User: The target is a GGDEF domain-containing protein from Ruminococcus: MTISDKYDVQTGYLKKEAFEEFADMAEREDKFKSVPIGVLFTDINDLKKYHDYYGHAMSDLQIRKVALVIEEATKCRGEYYRFGGDEFVVVFRGFNKETFDRYMKCIADVRESLESISFAAGECYTESAKDIRVALKTAYENMRSDKERYHARHP

The starting minibinder is: DEERRRRFKEELLDTLELLARVGRSDDDADVQDFFRSKAPILKQIQEVASRGPSDEEAEEIAEALEEILDELRRLLRERRRRRRR

In silico complex, binder last:
């Protein structure tokens, strides 16, 4: 019961509530002051259009594909959260910036190489986990800019 | 309606290509064993998808691919636990 309450059934990702619990703890407890945090925020492009036009089987498949790609490209080294129907967040705890940047390059490479997936992405790295919500907001804003560029090219 | 069937077929074939890329790029023994064990069903799926499946066949294929992706994801998470040591 409690384990199923923490996880999204479709992807096996953690639910947003688990992120909020970690973020609250990280902001409260001094041990997180010097723990670096990398955040990746993603949003699947056109998922609602897929569902509305092609049915739930195609949208469900797309969700699973993107979740797999994100996990594979980052070698399962993150904490993976599903914030909404088309929003995924990955948190990298205790990684140096070089390692985080390497994983972000892997994400960029897979986005460019696979025609069947399309998602917006934005990232932010900070030296203290106490700043995780600021990092999340920055990653979200960067993802939104990426999404707007996508829509400008796909009217 | 023809466009819907065409997109469904493309999505199924693209999912097969994604799985093939993972199998080619990940040299972990458990991952390779997984793809070896799935090779017959993946070949069957590709043959049906390539010839233009009926709506019922396409949904069955999508469900089978979902199960395969779920199994692969669980395998990759289990590999992560072993490597954290």
């Amino acid at each position: 019961m409690t384990i199923s309450d923490k996880y999204d059934v479709q992807t096996g990702y953690l639910k947003k509530e688990a992120f909020e619990e970690f973020a609250d703890m990280a902001e409260r407890e001094d041990k997180f002051k010097s723990v670096p945090i990398g955040v990746l925020f993603t949003d699947i492009n056109d998922l609602k259009k897929y569902h509305d036009y092609y049915g739930h089987a195609m949208s469900d498949l797309q969700i699973r594909k993107v979740a797999l790609v994100i996990e594979e490209a980052t070698k399962c080294r993150g904490e993976y959260y599903r914030f909404g129907g088309d929003e995924f967040v990955v948190v990298f705890r205790g990684f140096n910036k070089e390692t985080f940047d390497r994983y972000m390059k892997c994400i960029a490479d897979v986005r460019e190489s696979l025609e069947s997936i399309s998602f917006a992405a934005g990232e932010c790295y900070t030296e203290s986990a106490k700043d995780i919500r600021v990092a999340l907001k920055t990653a979200y804003e960067n993802m939104r800019s990426d999404k707007e560029r996508y829509h400008a090219r796909h009217p | 309606d023809e466009e819907r069937r065409r997109r469904f077929k493309e999505e199924l074939l693209d999912t097969l290509e994604l799985l093939a890329r993972v199998g080619r790029s990940d040299d972990d023994a458990d991952v390779q064993d997984f793809f070896r064990s799935k090779a017959p069903i993946l070949k069957q799926i590709q043959e049906v998808a390539s010839r233009g499946p009926s709506d019922e066949e396409a949904e069955e294929i999508a469900e089978a691919l979902e199960e395969i992706l779920d199994e692969l994801r669980r395998l990759l998470r289990e590999r992560r636990r072993r490597r954290r040591r």

All structures and binding effects discussed here are computed, not measured.

In the first round, binder Arg80 lies against target Cys76, hydrogen bonds to its backbone and forms a salt bridge with target Glu79. What happens to binding in the R80E variant?

Expert: It likely goes up a great deal. Glu80 stays against Cys76 and pairs with target Arg77, while binder Arg73 gains a salt bridge to target Glu71. Both pairings may help, so the gain need not come from position 80's charge alone. This becomes the current lead.

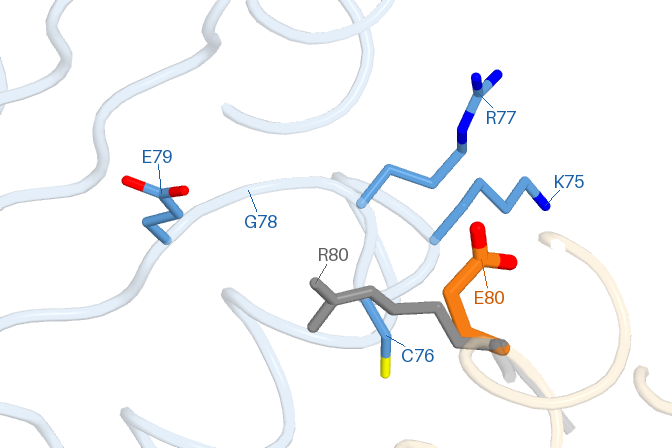
R80E near target Cys76, Arg77 and Glu79, with the old side chain gray, the new one orange and target residues blue. Throughout, dashed lines are the polar contacts of just the one model drawn; some don't hold up in repeat predictions, and the text doesn't count them.

User: Binder Arg4 touches target Tyr53 and Tyr54, Ala62 touches Ala57, Glu66 meets Asp60, Leu61 and Arg64, and Glu80 pairs with Arg77. Explain what R4F+A62T+E66V+E80N does to binding.

Expert: Predicted binding is about unchanged, so the lead stays. Phe4 rests on both tyrosines, Thr62 reaches target Leu61, and Val66 removes an acid beside Asp60. Asn80 trades its salt bridge for a hydrogen bond to the target's Lys75 backbone. Gains and losses may cancel.

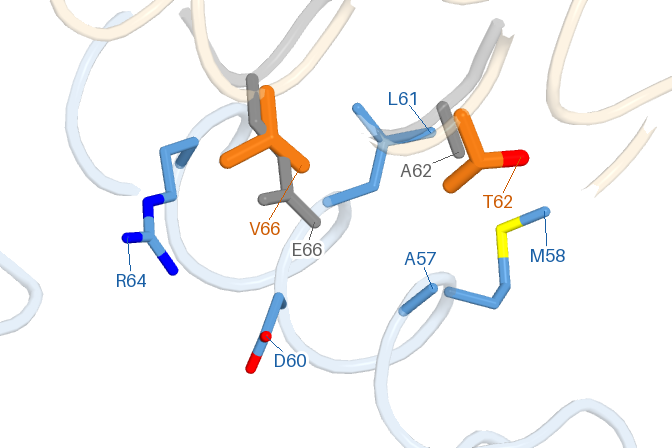
E66V and A62T near target Ala57, Asp60, Leu61 and Arg64.

User: Binder Arg77 forms a salt bridge with target Glu71. Would R77W disrupt binding?

Expert: No, modelled binding looks undisturbed, and the lead is kept. Trp77 hydrogen bonds to Glu71 and lies against target Cys76 and Tyr80, which perhaps makes up for the lost charge pair.

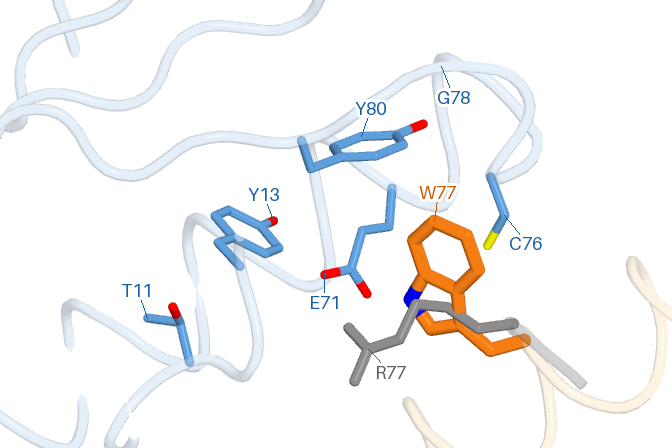
R77W near target Glu71, Cys76 and Tyr80.

User: Binder Asp70 sits against target Arg64 in a salt bridge. What happens in the D70E variant?

Expert: Binding likely drops sharply, so Asp70 stays. Glu70 keeps the bridge, but binder Arg73 now lies near the like-charged Arg64, and binder Leu76 leaves target Glu72. The longer acid may unsettle helix 3, though these shifts hardly explain so large a loss.

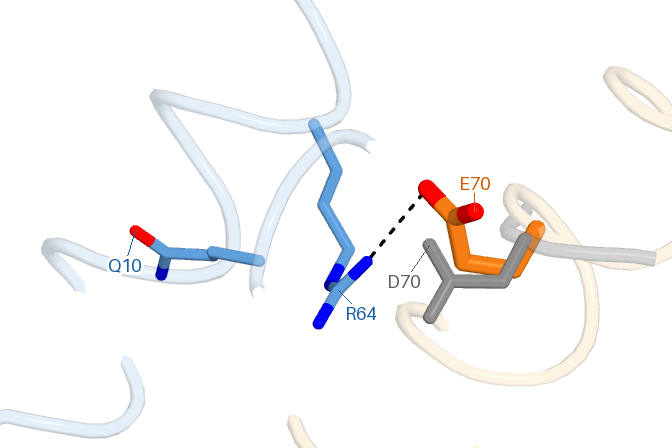
D70E near target Gln10 and Arg64.

User: Binder Ser25 has no steady partner, while Glu66 lies against target Asp60, Leu61 and Arg64. Explain what S25R+E66I does.

Expert: It is predicted to enhance binding and becomes the current lead. Ile66 keeps the same neighbors, and binder Glu59 and Ala62 gain contact with target Ala57 and Leu61, respectively. Arg25 finds no steady partner. Replacing an acid beside Asp60 with a nonpolar group plausibly helps, but neither mutation is tested alone.

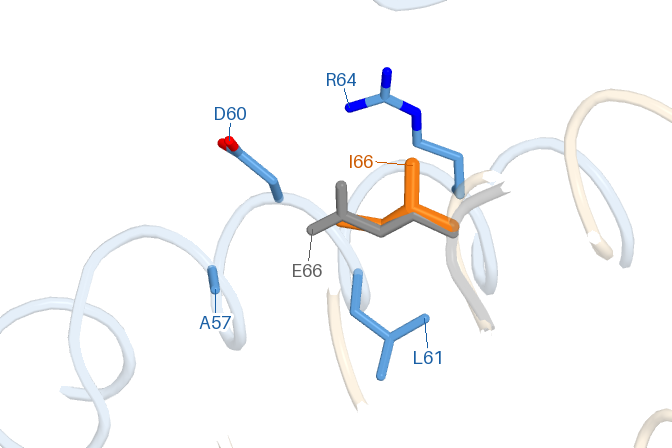
E66I near target Asp60, Leu61 and Arg64.

User: Binder Phe8 touches target Tyr54 and Met58; Leu18 touches Lys65, Leu68 and Val69; and Ile66 touches Asp60, Leu61 and Arg64. Binder Arg73 bonds to the target's Thr11 backbone, rests on Leu68 and pairs with Glu71. Would F8L+L18A+I66L+R73E disrupt binding?

Expert: Yes, predicted binding weakens, and the lead stands. Leu8 and Leu66 keep their neighbors, but Ala18 only grazes its own, and Glu73 touches just target Gly12. Lost packing at 18 and an acid near target Glu71 are both plausible causes.

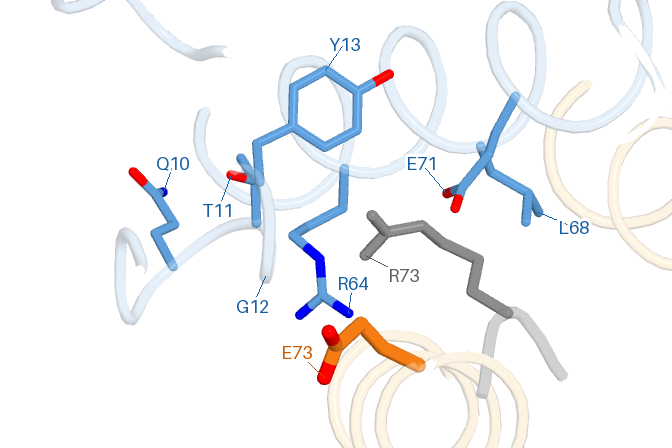
R73E near target Thr11, Gly12, Leu68 and Glu71.

User: Binder Arg4 hydrogen bonds to the target's Tyr53 backbone, Leu12 touches Met58, Leu65 touches Leu61, and Arg84 lies near target Arg77. What happens with R4L+L12K+L65M+R84L?

Expert: Binding likely falls steeply, so none is kept. Leu4 rests on Tyr53 and Tyr54 without the hydrogen bond, Met65 still meets Leu61, and Leu84 has no steady partner. Lys12 scarcely reaches Met58; a charge beside that nonpolar side chain is a reasonable suspect, though not isolated.

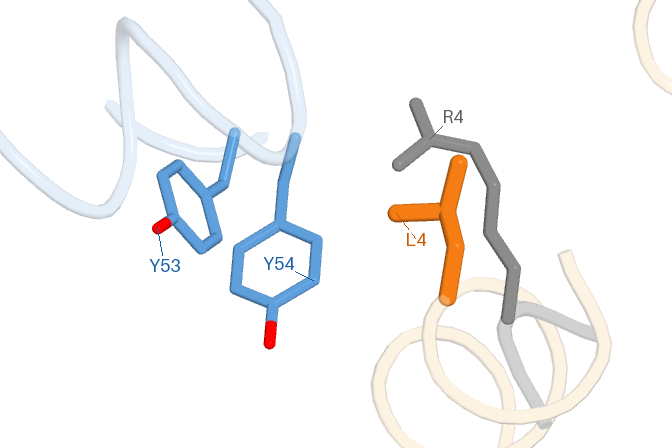
R4L near target Tyr53 and Tyr54.

User: Binder Val31 and Gln46, in helix 2, make no steady target contact. Ile66 sits by target Asp60, Leu61 and Arg64, and Arg73 engages Thr11, Leu68 and Glu71. Explain what V31I+Q46E+I66L+R73A does.

Expert: It is expected to impair binding severely, and the lead remains. Ile31 and Glu46 stay off the interface and Leu66 keeps its neighbors, while Ala73 loses all of the arginine's contacts. That loss is the likeliest cause, though the other mutations may contribute.

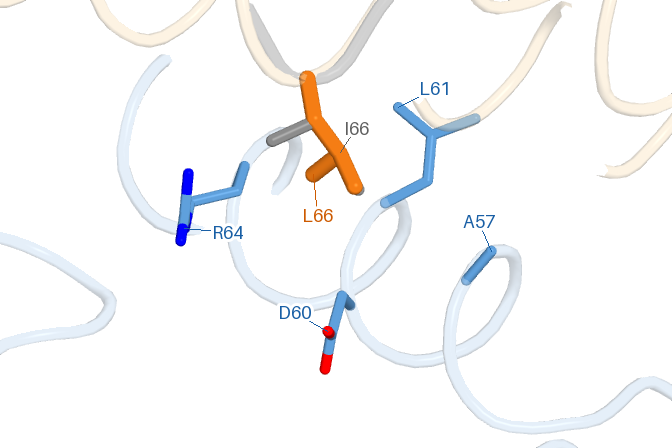
I66L near target Asp60, Leu61 and Arg64.

User: Binder Glu11 hydrogen bonds to target Tyr50 and touches Tyr54 and Met58, while Glu80 touches Cys76 and pairs with Arg77. Would E11H+E80D disrupt binding?

Expert: Yes, modelled binding declines, so both glutamates stay. His11 touches target Tyr50, Tyr54 and Ser116 but loses the hydrogen bond and Met58. Asp80 touches only Cys76, apparently too short to reach Arg77. Either could be responsible.

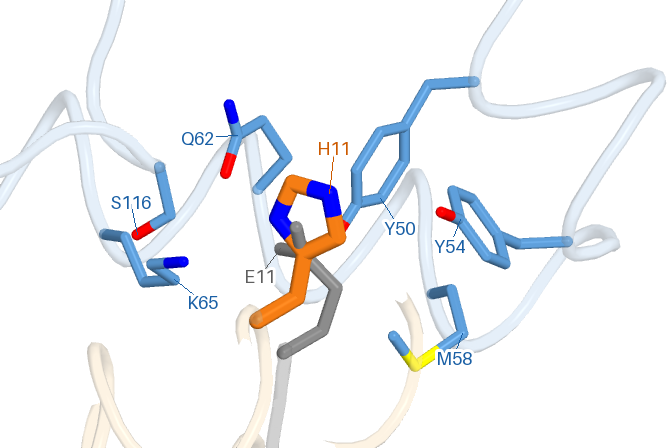
E11H near target Tyr50, Tyr54, Met58 and Ser116.

User: Binder Asp1 has no steady partner, Arg7 lies on target Tyr53 and Tyr54, Leu12 touches Met58, and Glu80 pairs with Arg77. What happens with D1S+R7D+L12F+E80R?

Expert: Binding likely stays put, as does the lead. Ser1 remains free, Asp7 hydrogen bonds to Tyr53, and Phe12 adds target Leu61. Arg80 now faces a like charge in target Arg77. Either the new contacts compensate, or that salt bridge matters less than the first round suggests.

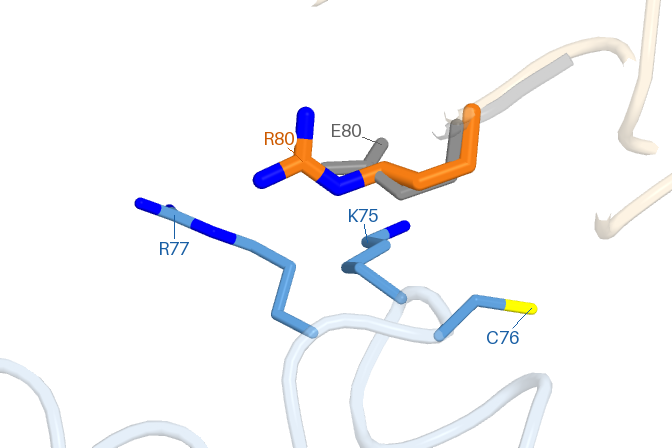
E80R near target Lys75, Cys76 and Arg77.

User: Binder Ala62 touches target Ala57, Met58 and Leu61, and Arg73 engages Thr11, Leu68 and Glu71. Explain what A62Y+R73M does.

Expert: It is predicted to impair binding and is set aside. Met73 lies along target Arg64, Ala67 and Leu68 but cannot make the arginine's polar bonds. Tyr62 keeps the alanine's neighbors, while binder Phe8 loses target Tyr54 and Met58, so crowding may also play a part.

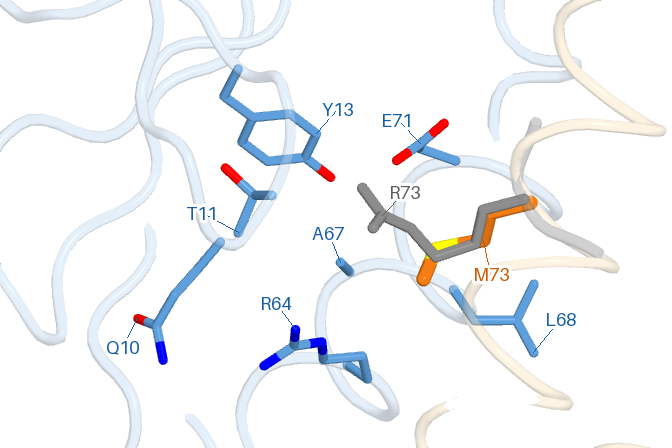
R73M near target Arg64, Ala67, Leu68 and Glu71.

User: Binder Glu59 touches target Ala57, and Leu65 touches Leu61. Would E59S+L65M disrupt binding?

Expert: No, computed binding looks undisturbed, and the lead holds. Ser59 only brushes Ala57, suggesting that contact matters little. Met65 seems an adequate nonpolar partner for Leu61.

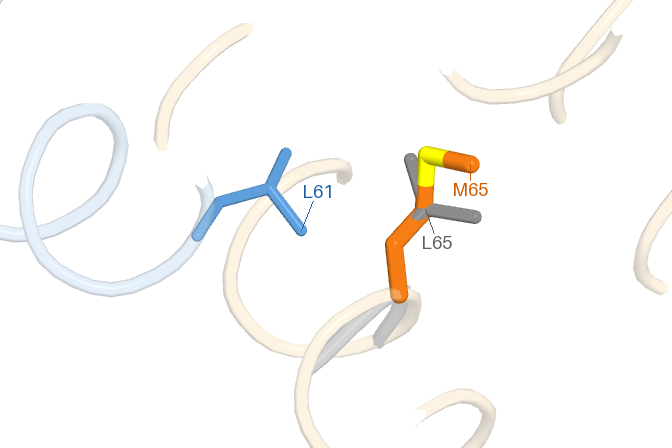
L65M beside target Leu61.

User: Binder Arg7 lies on target Tyr53 and Tyr54, and Leu18 on Lys65, Leu68 and Val69. What happens with R7L+L18F?

Expert: Binding likely stays level, so neither is adopted. Leu7 keeps both tyrosines, and Phe18 extends to target Leu114 and Ile117. There appears to be room for a ring at 18, without a clear benefit in this pairing.

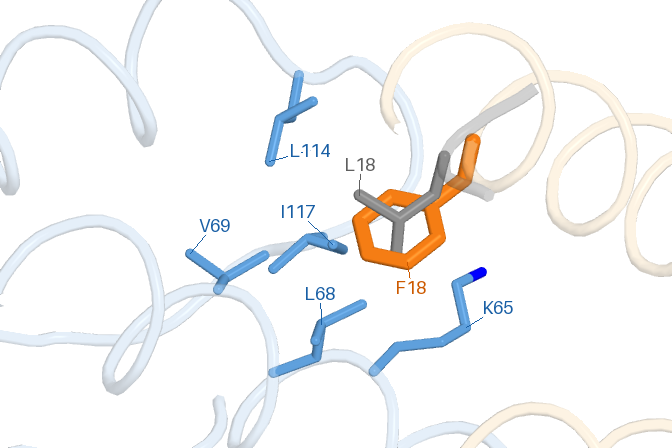
L18F near target Lys65, Leu68, Val69, Leu114 and Ile117.

User: Binder Phe8 touches target Tyr54 and Met58, Asp14 touches Ser116, Arg21 hydrogen bonds to Ser113, and Glu78 has no steady partner. Explain what F8Y+D14G+R21F+E78A does.

Expert: It is predicted to enhance binding, making it the current lead. Phe21 settles on target Val110, Ser113 and Leu114, and Gly14 hydrogen bonds to Ser116 through its backbone. Tyr8 keeps the same partners, and Ala78 stays free. A ring on that largely nonpolar patch, with glycine allowing a close approach, could explain the gain, but the credit cannot be divided.

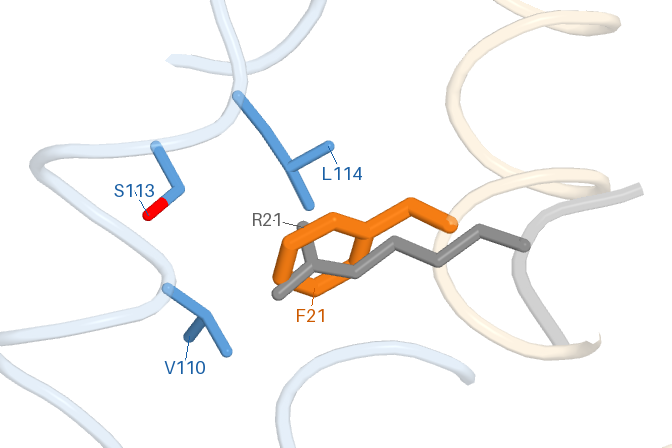
R21F near target Val110, Ser113 and Leu114.

User: In this lead, binder Arg7 still lies on target Tyr53 and Tyr54. Would R7V disrupt binding?

Expert: No, predicted binding is much the same, and Arg7 stays. Val7 touches only Tyr54, suggesting that neither the charge nor the Tyr53 contact is essential.

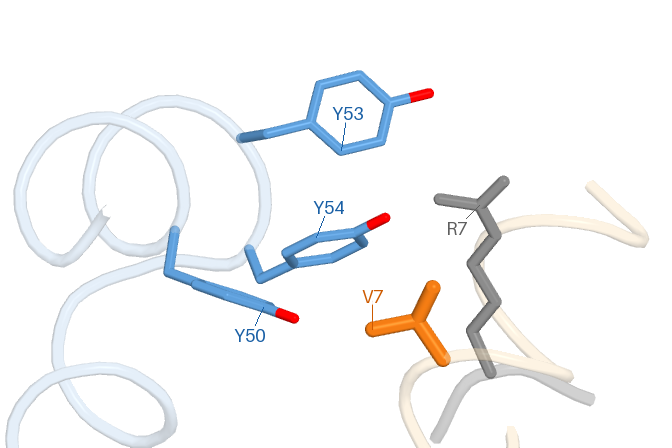
R7V near target Tyr50, Tyr53 and Tyr54.

User: Starting again from binder Arg7 on those target tyrosines, what happens with R7N?

Expert: Binding likely stays put, leaving the lead in place. Asn7 hydrogen bonds to Tyr53 and, through backbone, to Tyr54. This site seems to accept polar and nonpolar side chains alike.

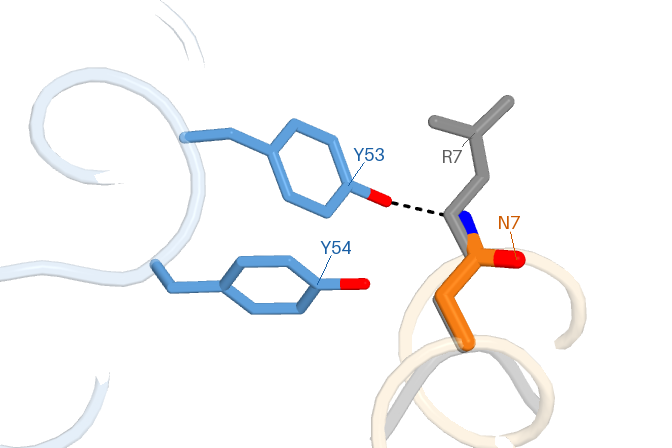
R7N near target Tyr53 and Tyr54.

User: Binder Leu65 touches target Leu61, and binder Arg77 now only grazes target Cys76. Explain what L65K+R77E does.

Expert: It is predicted to impair binding badly and is dropped. The complex has no reliable modelled arrangement, so new contacts cannot be read. A charge against target Leu61 or an acid near target Glu71 could each be unfavorable.

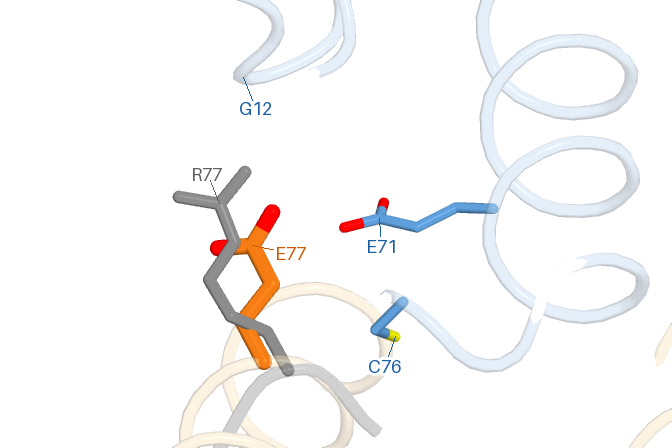
R77E with target Gly12, Glu71 and Cys76.

User: Binder Ile66 meets target Asp60, Leu61 and Arg64, and Arg73 engages Thr11, Leu68 and Glu71. Binder Arg83 lies against target Arg77, and Arg84 skims Cys76 and Arg77. Would I66V+R73H+R83K+R84S disrupt binding?

Expert: Yes, modelled binding weakens, so the lead is retained. Val66 keeps its neighbors, while Lys83 and Ser84 have no steady partners. His73 touches Leu68 and hydrogen bonds to Glu71, but loses the salt bridge and the Thr11 bond, which may be the main cost.

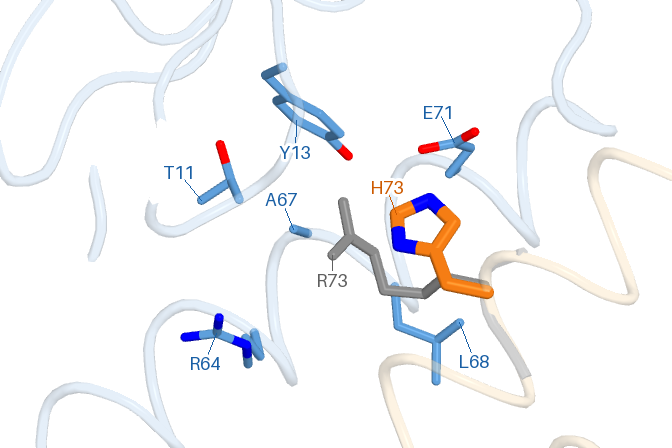
R73H near target Thr11, Leu68 and Glu71.

User: Binder Arg4 bonds to the target's Tyr53 backbone, Arg7 lies on Tyr53 and Tyr54, Phe21 covers Val110, Ser113 and Leu114, and Glu80 pairs with Arg77. What happens with R4L+R7K+F21N+E80K?

Expert: Binding likely goes down, and the lead is unchanged. Leu4 and Lys7 rest on the tyrosines, with the backbone bond gone. Asn21 hardly reaches Leu114, and Lys80 touches Cys76 and Arg77 without a salt bridge. Uncovering the nonpolar patch probably contributes, though no mutation is isolated.

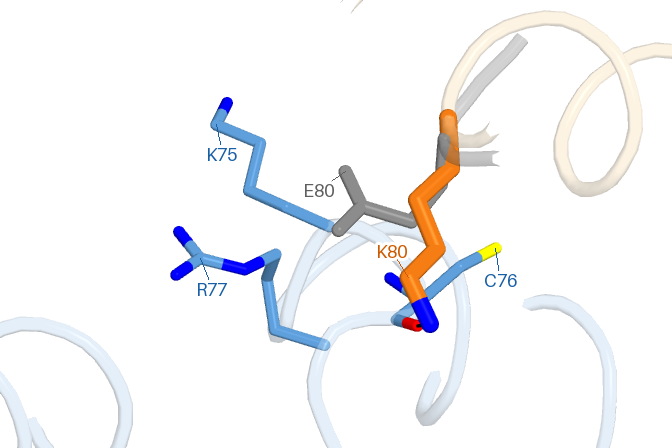
E80K near target Lys75, Cys76 and Arg77.

User: Which design is best overall, and what does this target want from a binder?

Expert: The best carries F8Y+D14G+R21F+S25R+E66I+E78A+R80E, has a confidently modelled interface and is predicted to bind far better than the start. Its sequence is: DEERRRRYKEELLGTLELLAFVGRRDDDADVQDFFRSKAPILKQIQEVASRGPSDEEAEEIAEALIEILDELRRLLRARERRRRR

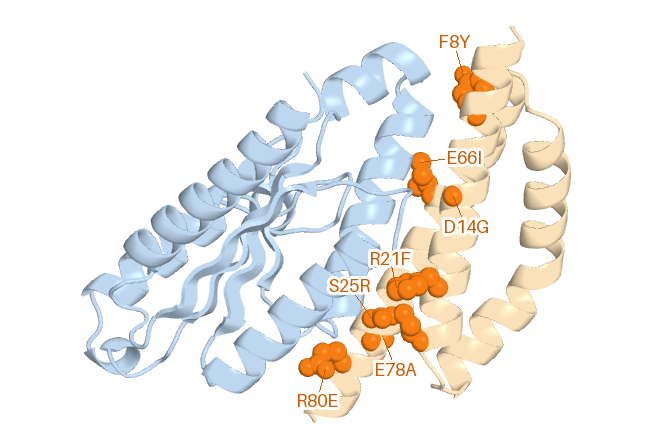
The final complex, with the target pale blue, the binder pale orange and side chains that differ from the start as orange spheres.

Binder helices 1 and 3 carry the interface, and the predictions favor nonpolar side chains over the target's nonpolar patches: a ring at 8 on Tyr54 and Met58, Leu12 on Met58, Leu18 by Val69, Phe21 on Val110 and Leu114, and Ala62, Leu65 and Ile66 around Leu61. Gly14 suits the approach to target Ser116.

Among polar residues, they favor binder Arg73 for target Glu71 and the Thr11 backbone, Asp70 for Arg64, Glu11 for Tyr50 and, less strictly, Glu80 for target Arg77. Every variant replacing Arg73 fares worse, although always alongside other mutations. Binder position 7 is permissive.

The predictions argue against lengthening Asp70 to glutamate. More tentatively, since these come from combined mutations, they discourage lysine at binder positions 12 or 65, small side chains at 18 or 21, and acids at 73 or 77 near target Glu71.